The target is the chemotaxis protein CheW from Paenibacillaceae.

Target sequence: MEVSQQDQYIVIELGAEKYALKISEVYEIIKMQKITAVPNSKTFLEGVTNIRGKIVPIISLRKRFQLGETAVTPKTRIVVVNHNEEMIGIVVDGVNQVIRFSEIQPATEIVAGIDSSYLQGIGLSEEGLIGILNLHHVLVG

Starting binder sequence: MSEEARRRLEELKRFLARFEREAREWVEALKDGGGSPEEKEKAHERYYDAFGDAFNAFVRLRRAL

Backbone model:
């Protein structure tokens, strides 16, 4: 219980919106690199890429959340997460900061601009409310 | 502290030092007469890259603890 209040999050950007991931779920953040498309896959699966000799599937969060596409910029990043002991890459428009939330509320409303089923909670910060992603629902769902 | 954790801490210290330097250089580039638009963009890119490198070093240390 005291540990959950000590959790740190990395804030990511998708357009004008911000979301958060627990740092414990993140392996690393890397720059965009070539992604090899996979035929007949889900629309939000960009494809696969080689990360240190491992083939890692790459997911577009913009496509997953139906937020429209944007051009890759120098700030675009792949956040490599650990989900069920597998590496999965998540394309985000940028990364912002590491923070702790003063309070975490249930995700029972559309406060973060996406379906609350993609969220495990809403974190309160000095700059407002930030949706905390539920990686299981985002990646499987 | 394990040998791996000690190694990761030394890595993090190096990346934090670089991050601090890049942040200062970016602030200097933003001042009047500090740099052209291209120089300001490059300084920001170095700062942004340094943030990511420091973050990755921090995560590696946490896993080693």

All structures and binding outcomes described here are computed predictions, with no experimental measurement behind them.

## Round 1: Y48R

The Y48R substitution is predicted to reduce affinity for the target sharply. In the starting design, which is the first baseline, Y48 on the binder's second helix rests against target K75 and V95. With arginine there, the binder cannot be placed reliably. A plausible reason is that a flat aromatic surface gives way to a flexible positive side chain beside a target lysine. The baseline is unchanged.

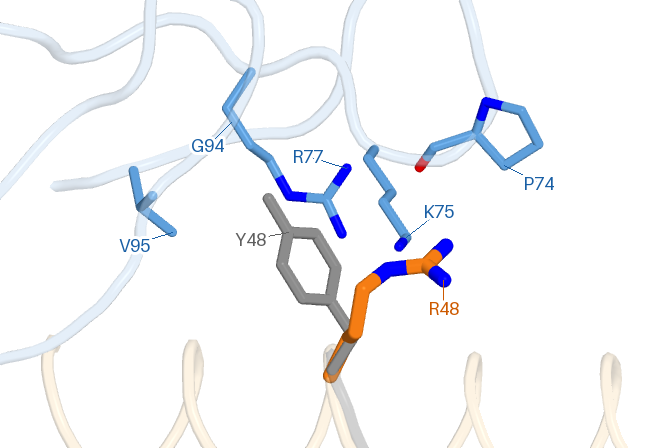
Y48R is overlaid on the baseline pose near target K75, R77 and V95, with the old side chain gray, the new one orange and target residues blue. Dashes in these pictures mark polar contacts in a single prediction; only those that persist from model to model count as bonds in the text.

## Round 2: H44W and N56W

The H44W/N56W variant's predicted engagement with the target fades markedly. Both positions lie on helix 2, where H44 contacts target K75, while N56 lies against target E28 and hydrogen-bonds to the backbone of I29. The variant has no dependable binding pose. Tryptophan may be too bulky at either site, but the two effects cannot be separated, and neither substitution is kept.

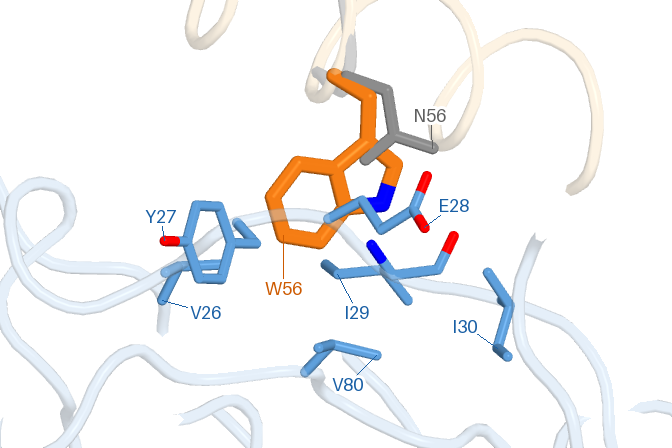
N56W is overlaid on the baseline pose beside target Y27, E28, I29 and I30.

## Round 3: F58Y

Variant F58Y, modelled against the target, shows a gain in affinity. The ring at this helix 2 position meets target I23 both before and after, so the contacts do not explain the gain. Tyrosine preserves the aromatic surface while adding a hydroxyl that can interact with water or polar groups. F58Y enters the baseline.

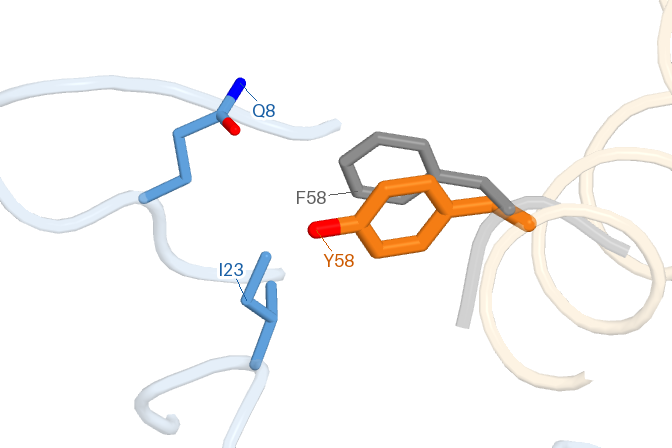
F58Y is shown with target Q8 and I23.

## Round 4: R63L

With R63L, predicted binding stays about where it was. R63, near the end of helix 2, lies against target Y27 and hydrogen-bonds to its backbone, whereas leucine makes no lasting contact. New hydrogen bonds from binder Y48 to target N96 and from binder R62 to the backbone of target V26 may offset the loss. The baseline retains R63.

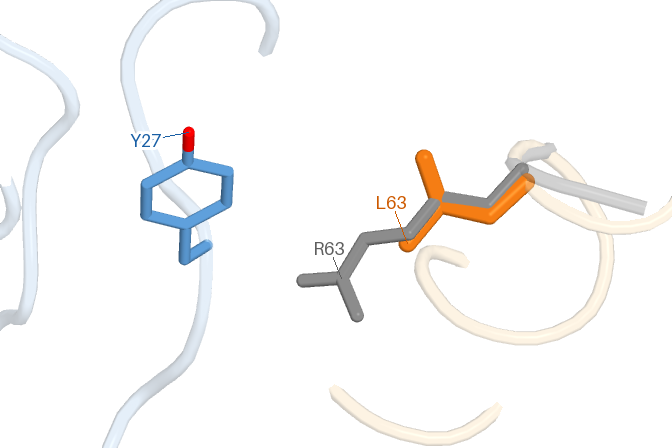
R63L is shown beside target Y27.

## Round 5: N56Y

In silico, N56Y should lower affinity for the target substantially. The baseline asparagine fits against target E28 and I29 and hydrogen-bonds to the I29 backbone, but the tyrosine variant finds no convincing placement. So close an approach to the target's main chain probably suits a compact amide and leaves little room for a ring. N56 stays.

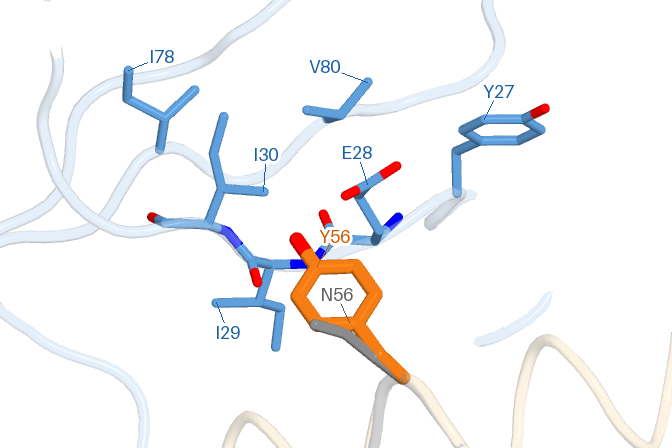
N56Y is superimposed on the baseline pose near target Y27, E28, I29 and I30.

## Round 6: G52I

As a variant of the baseline, G52I is predicted to be a much stronger binder. Glycine at this helix 2 position has no persistent contact, while isoleucine reaches target I29, R77 and V95, apparently filling a vacant space with nonpolar surface.

One helical turn away, binder Y48 gains packing against target R77 and hydrogen bonds to the backbones of K75 and V95, while giving up its contacts with target E13. The salt bridge between binder E41 and target K75 also disappears. The benefit may therefore combine direct packing with a better seating of Y48. G52I is carried forward alongside F58Y.

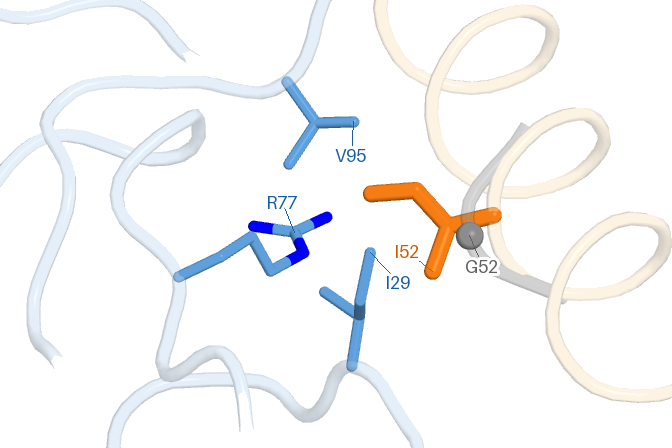
G52I is shown with target I29, R77 and V95.

## Round 7: F55K

The F55K substitution is expected to reduce affinity severely. F55, on helix 2, sits in a hydrophobic patch formed by target I10, I23, V26, I29 and V98, and no trustworthy complex emerges with lysine. Burying a charge among these aliphatic residues would strip it of water without supplying a partner, which probably compounds the loss of the ring. The baseline keeps F55.

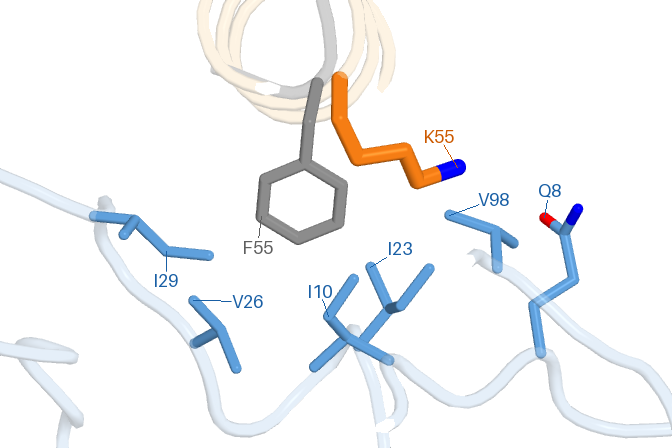
F55K is overlaid on the baseline pose among target I10, I23, V26, I29 and V98.

## Round 8: I52D

The I52D variant's modelled engagement with the target weakens greatly. Aspartate stays against target R77 and forms a salt bridge with it, but loses isoleucine's contacts with I29 and V95. Binder Y48 also loses its backbone hydrogen bonds and its packing against R77.

Binder E41 and Y48 recover their bonds to target K75 and E13, respectively, and binder Y47 meets target N96, yet these gains do not compensate. Nonpolar filling seems to matter more at position 52 than charge pairing, and I52 is retained.

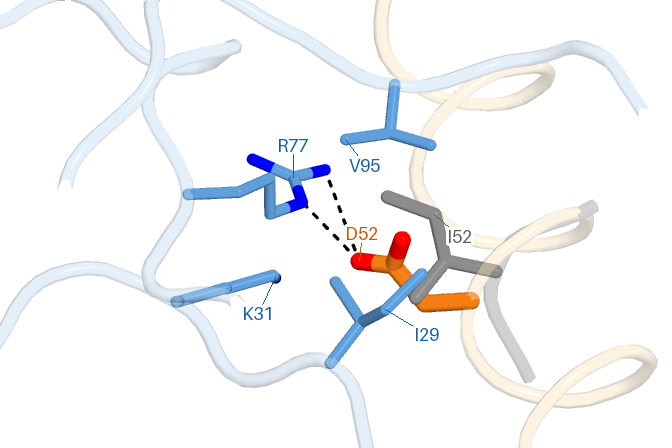
I52D is shown with target I29, K31, R77 and V95.

## Round 9: N56F

Variant N56F, assessed against the target, shows a large predicted loss in affinity. Asparagine's packing at target E28 and I29 and its bond to the I29 backbone give way to an uncertain pose. Since phenylalanine fares like tyrosine, the difficulty probably lies in exchanging a small amide for a bulky ring, with or without a hydroxyl. The baseline stands.

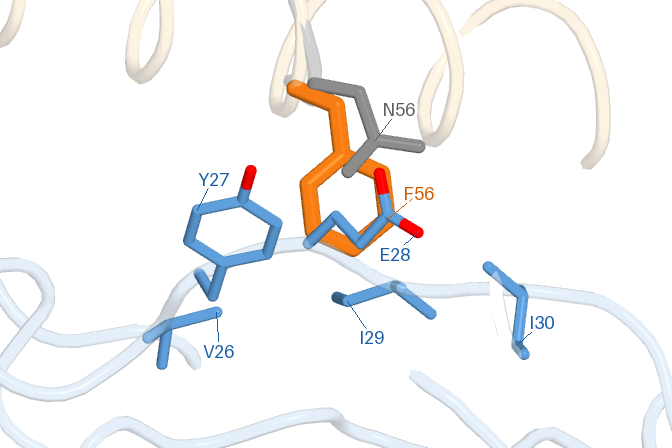
N56F is laid onto the baseline pose beside target V26 through I30.

## Round 10: E10A and K13M

When it comes to E10A with K13M, computed binding is essentially unchanged. Both positions lie on the binder's first helix, and neither holds a contact with the target before or after. Removing these charges appears to matter little to the interface, and the pair is not adopted.

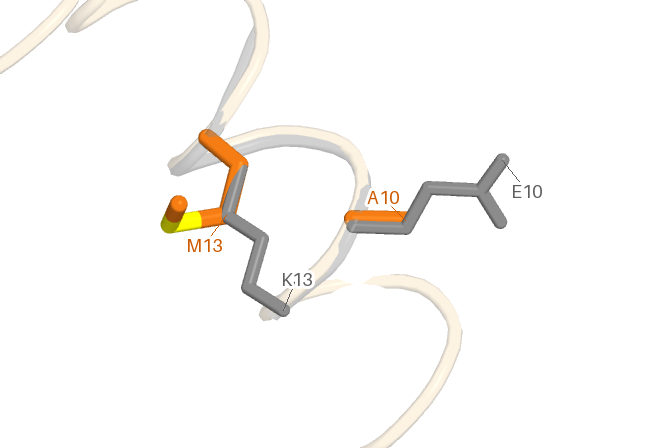
E10A and K13M are shown with no target residue close enough to draw.

## Round 11: V59L

In silico, V59L should not appreciably alter affinity. V59, on helix 2, only grazes target I23, V26 and Y27. The longer leucine settles against V26, but neighbouring binder Y58 loses a contact with target Q8, so the changes may cancel. Valine remains in the baseline.

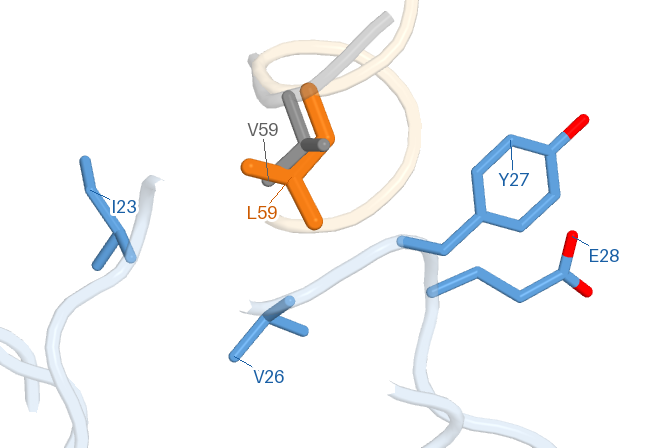
V59L is shown with target I23, V26, Y27 and E28.

## Round 12: E22M

Relative to the baseline, E22M is predicted to be about equally effective as a binder. Neither glutamate nor methionine at this helix 1 position engages the target consistently, so the added hydrophobic surface presumably has nothing on CheW to cover. The substitution is left out.

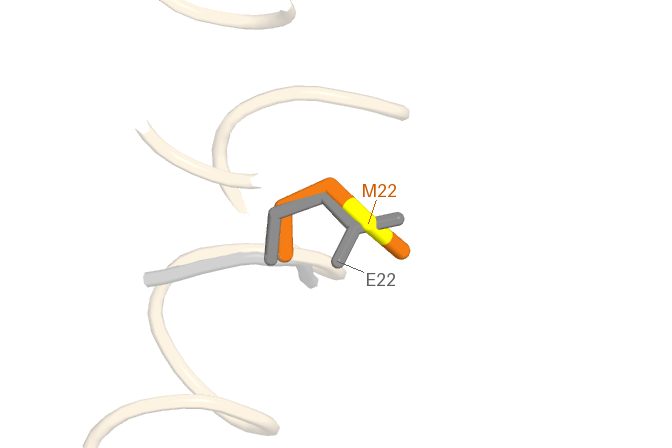
E22M is shown with no target residue within drawing distance.

## Round 13: H44F and E45I

Together, the H44F and E45I substitutions enhance predicted affinity for the target. In the baseline, H44 and E45 on helix 2 merely brush target K75 and P74, respectively; F44 and I45 pack against those same loop residues. A proline ring and the methylene chain of a lysine both offer nonpolar surface, which may favor the more hydrophobic pair. Neither substitution can be credited alone, and both join the baseline.

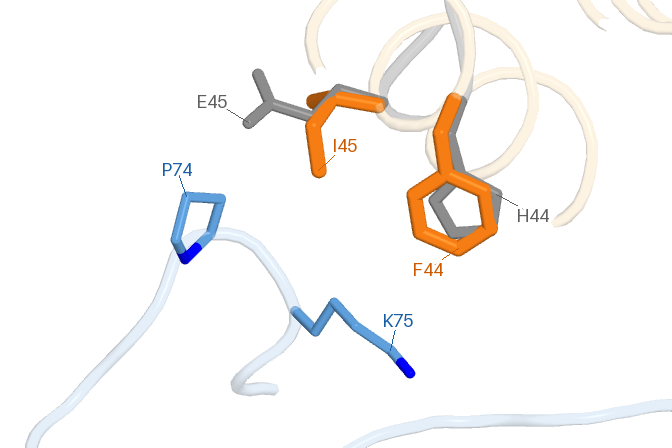
H44F and E45I are shown with target P74 and K75.

## Round 14: N56T

The N56T variant's engagement with the target is predicted to fade. Threonine preserves both the contact with target E28 and the hydrogen bond to the I29 backbone, which may be why it costs less than the aromatic replacements.

Elsewhere, binder I52 and Y58 gain packing with target V95 and I23, and binder R60 forms a salt bridge with E28. Against this, binder F51 leaves target N96, and binder R63 loses its bond to the backbone of target Y27. These mixed changes do not clearly explain the decline. N56 is kept.

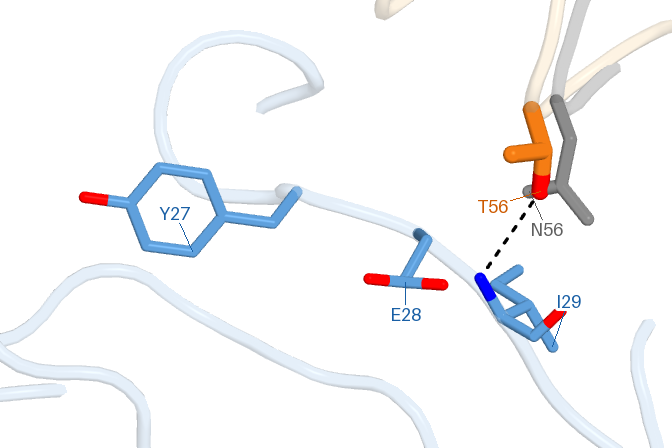
N56T is shown with target Y27, E28 and I29.

## Round 15: F51Y and I52R

Variant F51Y/I52R, modelled against the target, shows a steep loss in affinity. In the baseline, F51 on helix 2 covers target I10, N96 and Q97, and I52 meets target I29 and R77. The variant has no well-defined pose. Arginine could crowd the site and repel R77, or the tyrosine hydroxyl could be poorly accommodated, but the cause is not isolated. Both substitutions are set aside.

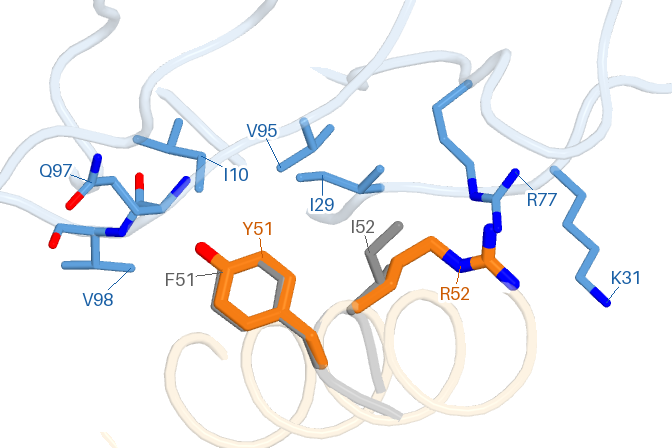
F51Y and I52R are overlaid on the baseline pose near target I10, I29, R77, V95 and Q97.

## Round 16: Y48D

With Y48D, predicted binding gets much worse. Tyrosine lies against target K75, R77 and V95 and hydrogen-bonds to the backbones of K75 and V95. Aspartate replaces all of this with a salt bridge to R77, while binder I52 picks up a contact with V95. As at position 52, pairing with R77 seems a poor exchange for a side chain that fits the surrounding surface. Y48 stays.

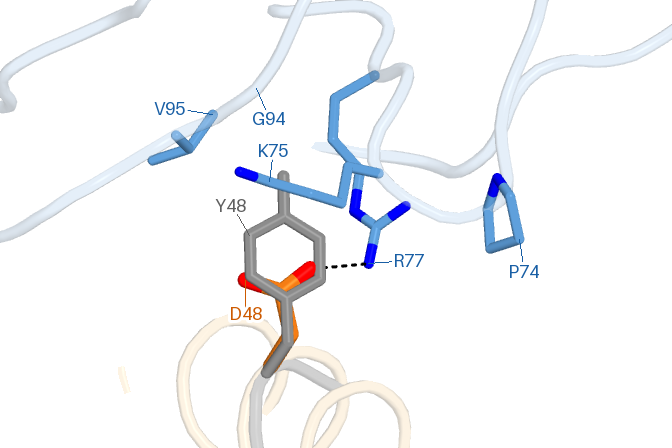
Y48D is shown with target P74, K75, R77, G94 and V95.

## Round 17: F51P and I52V

In silico, F51P with I52V should lower affinity drastically. The baseline contacts of F51 with target I10, N96 and Q97, and of I52 with target I29 and R77, are succeeded by no reliable arrangement. Proline removes the aromatic ring and tends to disrupt helices, while valine has less reach than isoleucine. Either may contribute, and neither is carried forward.

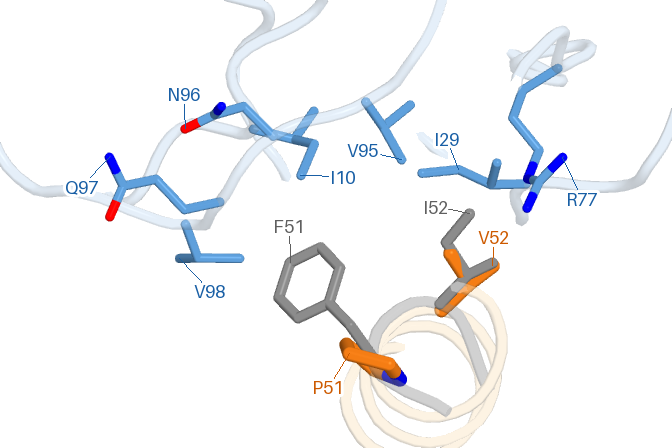
F51P and I52V are shown near target I10, I29, R77, N96 and Q97.

## Round 18: F55M and N56R

Compared with the baseline, F55M/N56R is expected to be a far weaker binder. The substitutions replace both the ring in the hydrophobic patch around target I10, I23 and V98 and the amide bonded to the backbone of target I29, and the resulting pose is uncertain. Methionine may fill the patch less well and arginine may be too long for its site, though their shares are unknown. The baseline is unchanged.

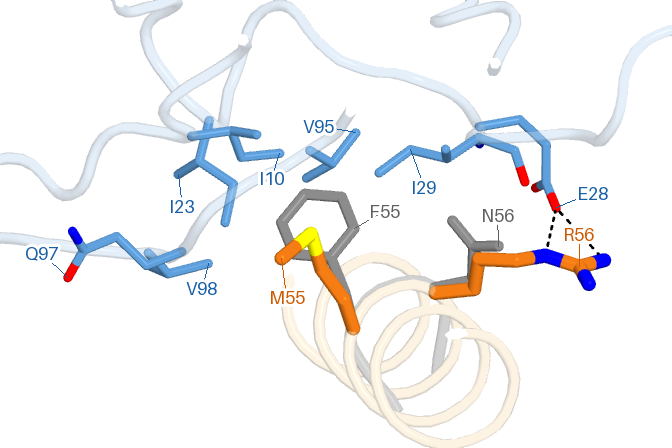
F55M and N56R are shown near target I10, I23, E28, I29 and V98.

## Round 19: Y48F

The Y48F substitution greatly reduces computed affinity for the target. Phenylalanine still lies against target K75, R77 and V95, but without the hydroxyl, the hydrogen bonds to the K75 and V95 backbones are gone. Binder I52 also trades its contact with R77 for one with V95. Because the ring's packing survives, the result suggests that the hydroxyl is an important anchor. The baseline keeps Y48.

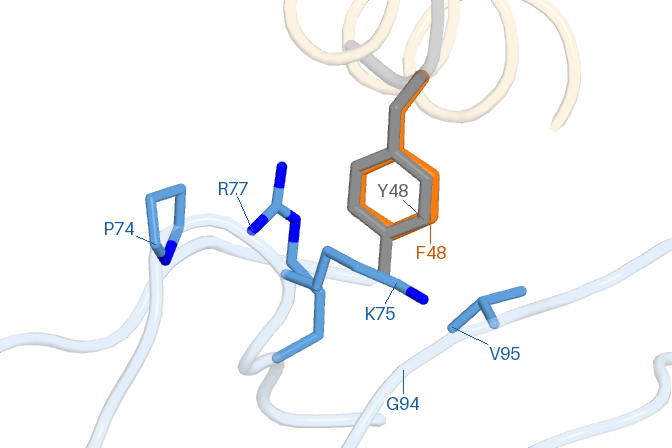
Y48F is shown with target P74, K75, R77, G94 and V95.

## The final design

The best design overall carries H44F, E45I, G52I and F58Y, and is predicted to bind far better than the starting design.

Final binder sequence: MSEEARRRLEELKRFLARFEREAREWVEALKDGGGSPEEKEKAFIRYYDAFIDAFNAYVRLRRAL

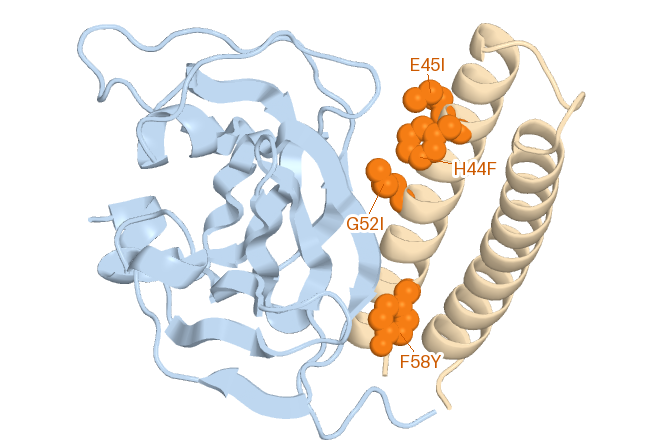
The final complex is shown with the target pale blue, the binder pale orange and the side chains that differ from the start as orange spheres.

## What CheW asks of a binder

The predictions favor a single helical face that combines nonpolar packing with hydrogen bonds to the target's backbone. At its centre, binder F55 occupies the patch of target I10, I23, V26, I29 and V98, flanked by aromatic F51 and aliphatic I52. On either side, binder position 48 favors tyrosine, whose hydroxyl reaches the backbones of target K75 and V95, and position 56 favors compact, polar asparagine against the backbone of target I29.

Further out, the predictions favor a hydrophobic pair at binder positions 44 and 45 against target P74 and K75, and tyrosine at position 58, which hydrogen-bonds to target Q8 in the final model. Binder D49 forms salt bridges with target K31 and R77, although no substitution tests their value. The changes tried on helix 1 and at binder positions 59 and 63 make little predicted difference.

The predictions argue against charged residues at binder positions 48, 52 and 55, even where a salt bridge forms, and against leaving position 52 without a side chain, placing a bulky ring at 56 or removing the hydroxyl of Y48.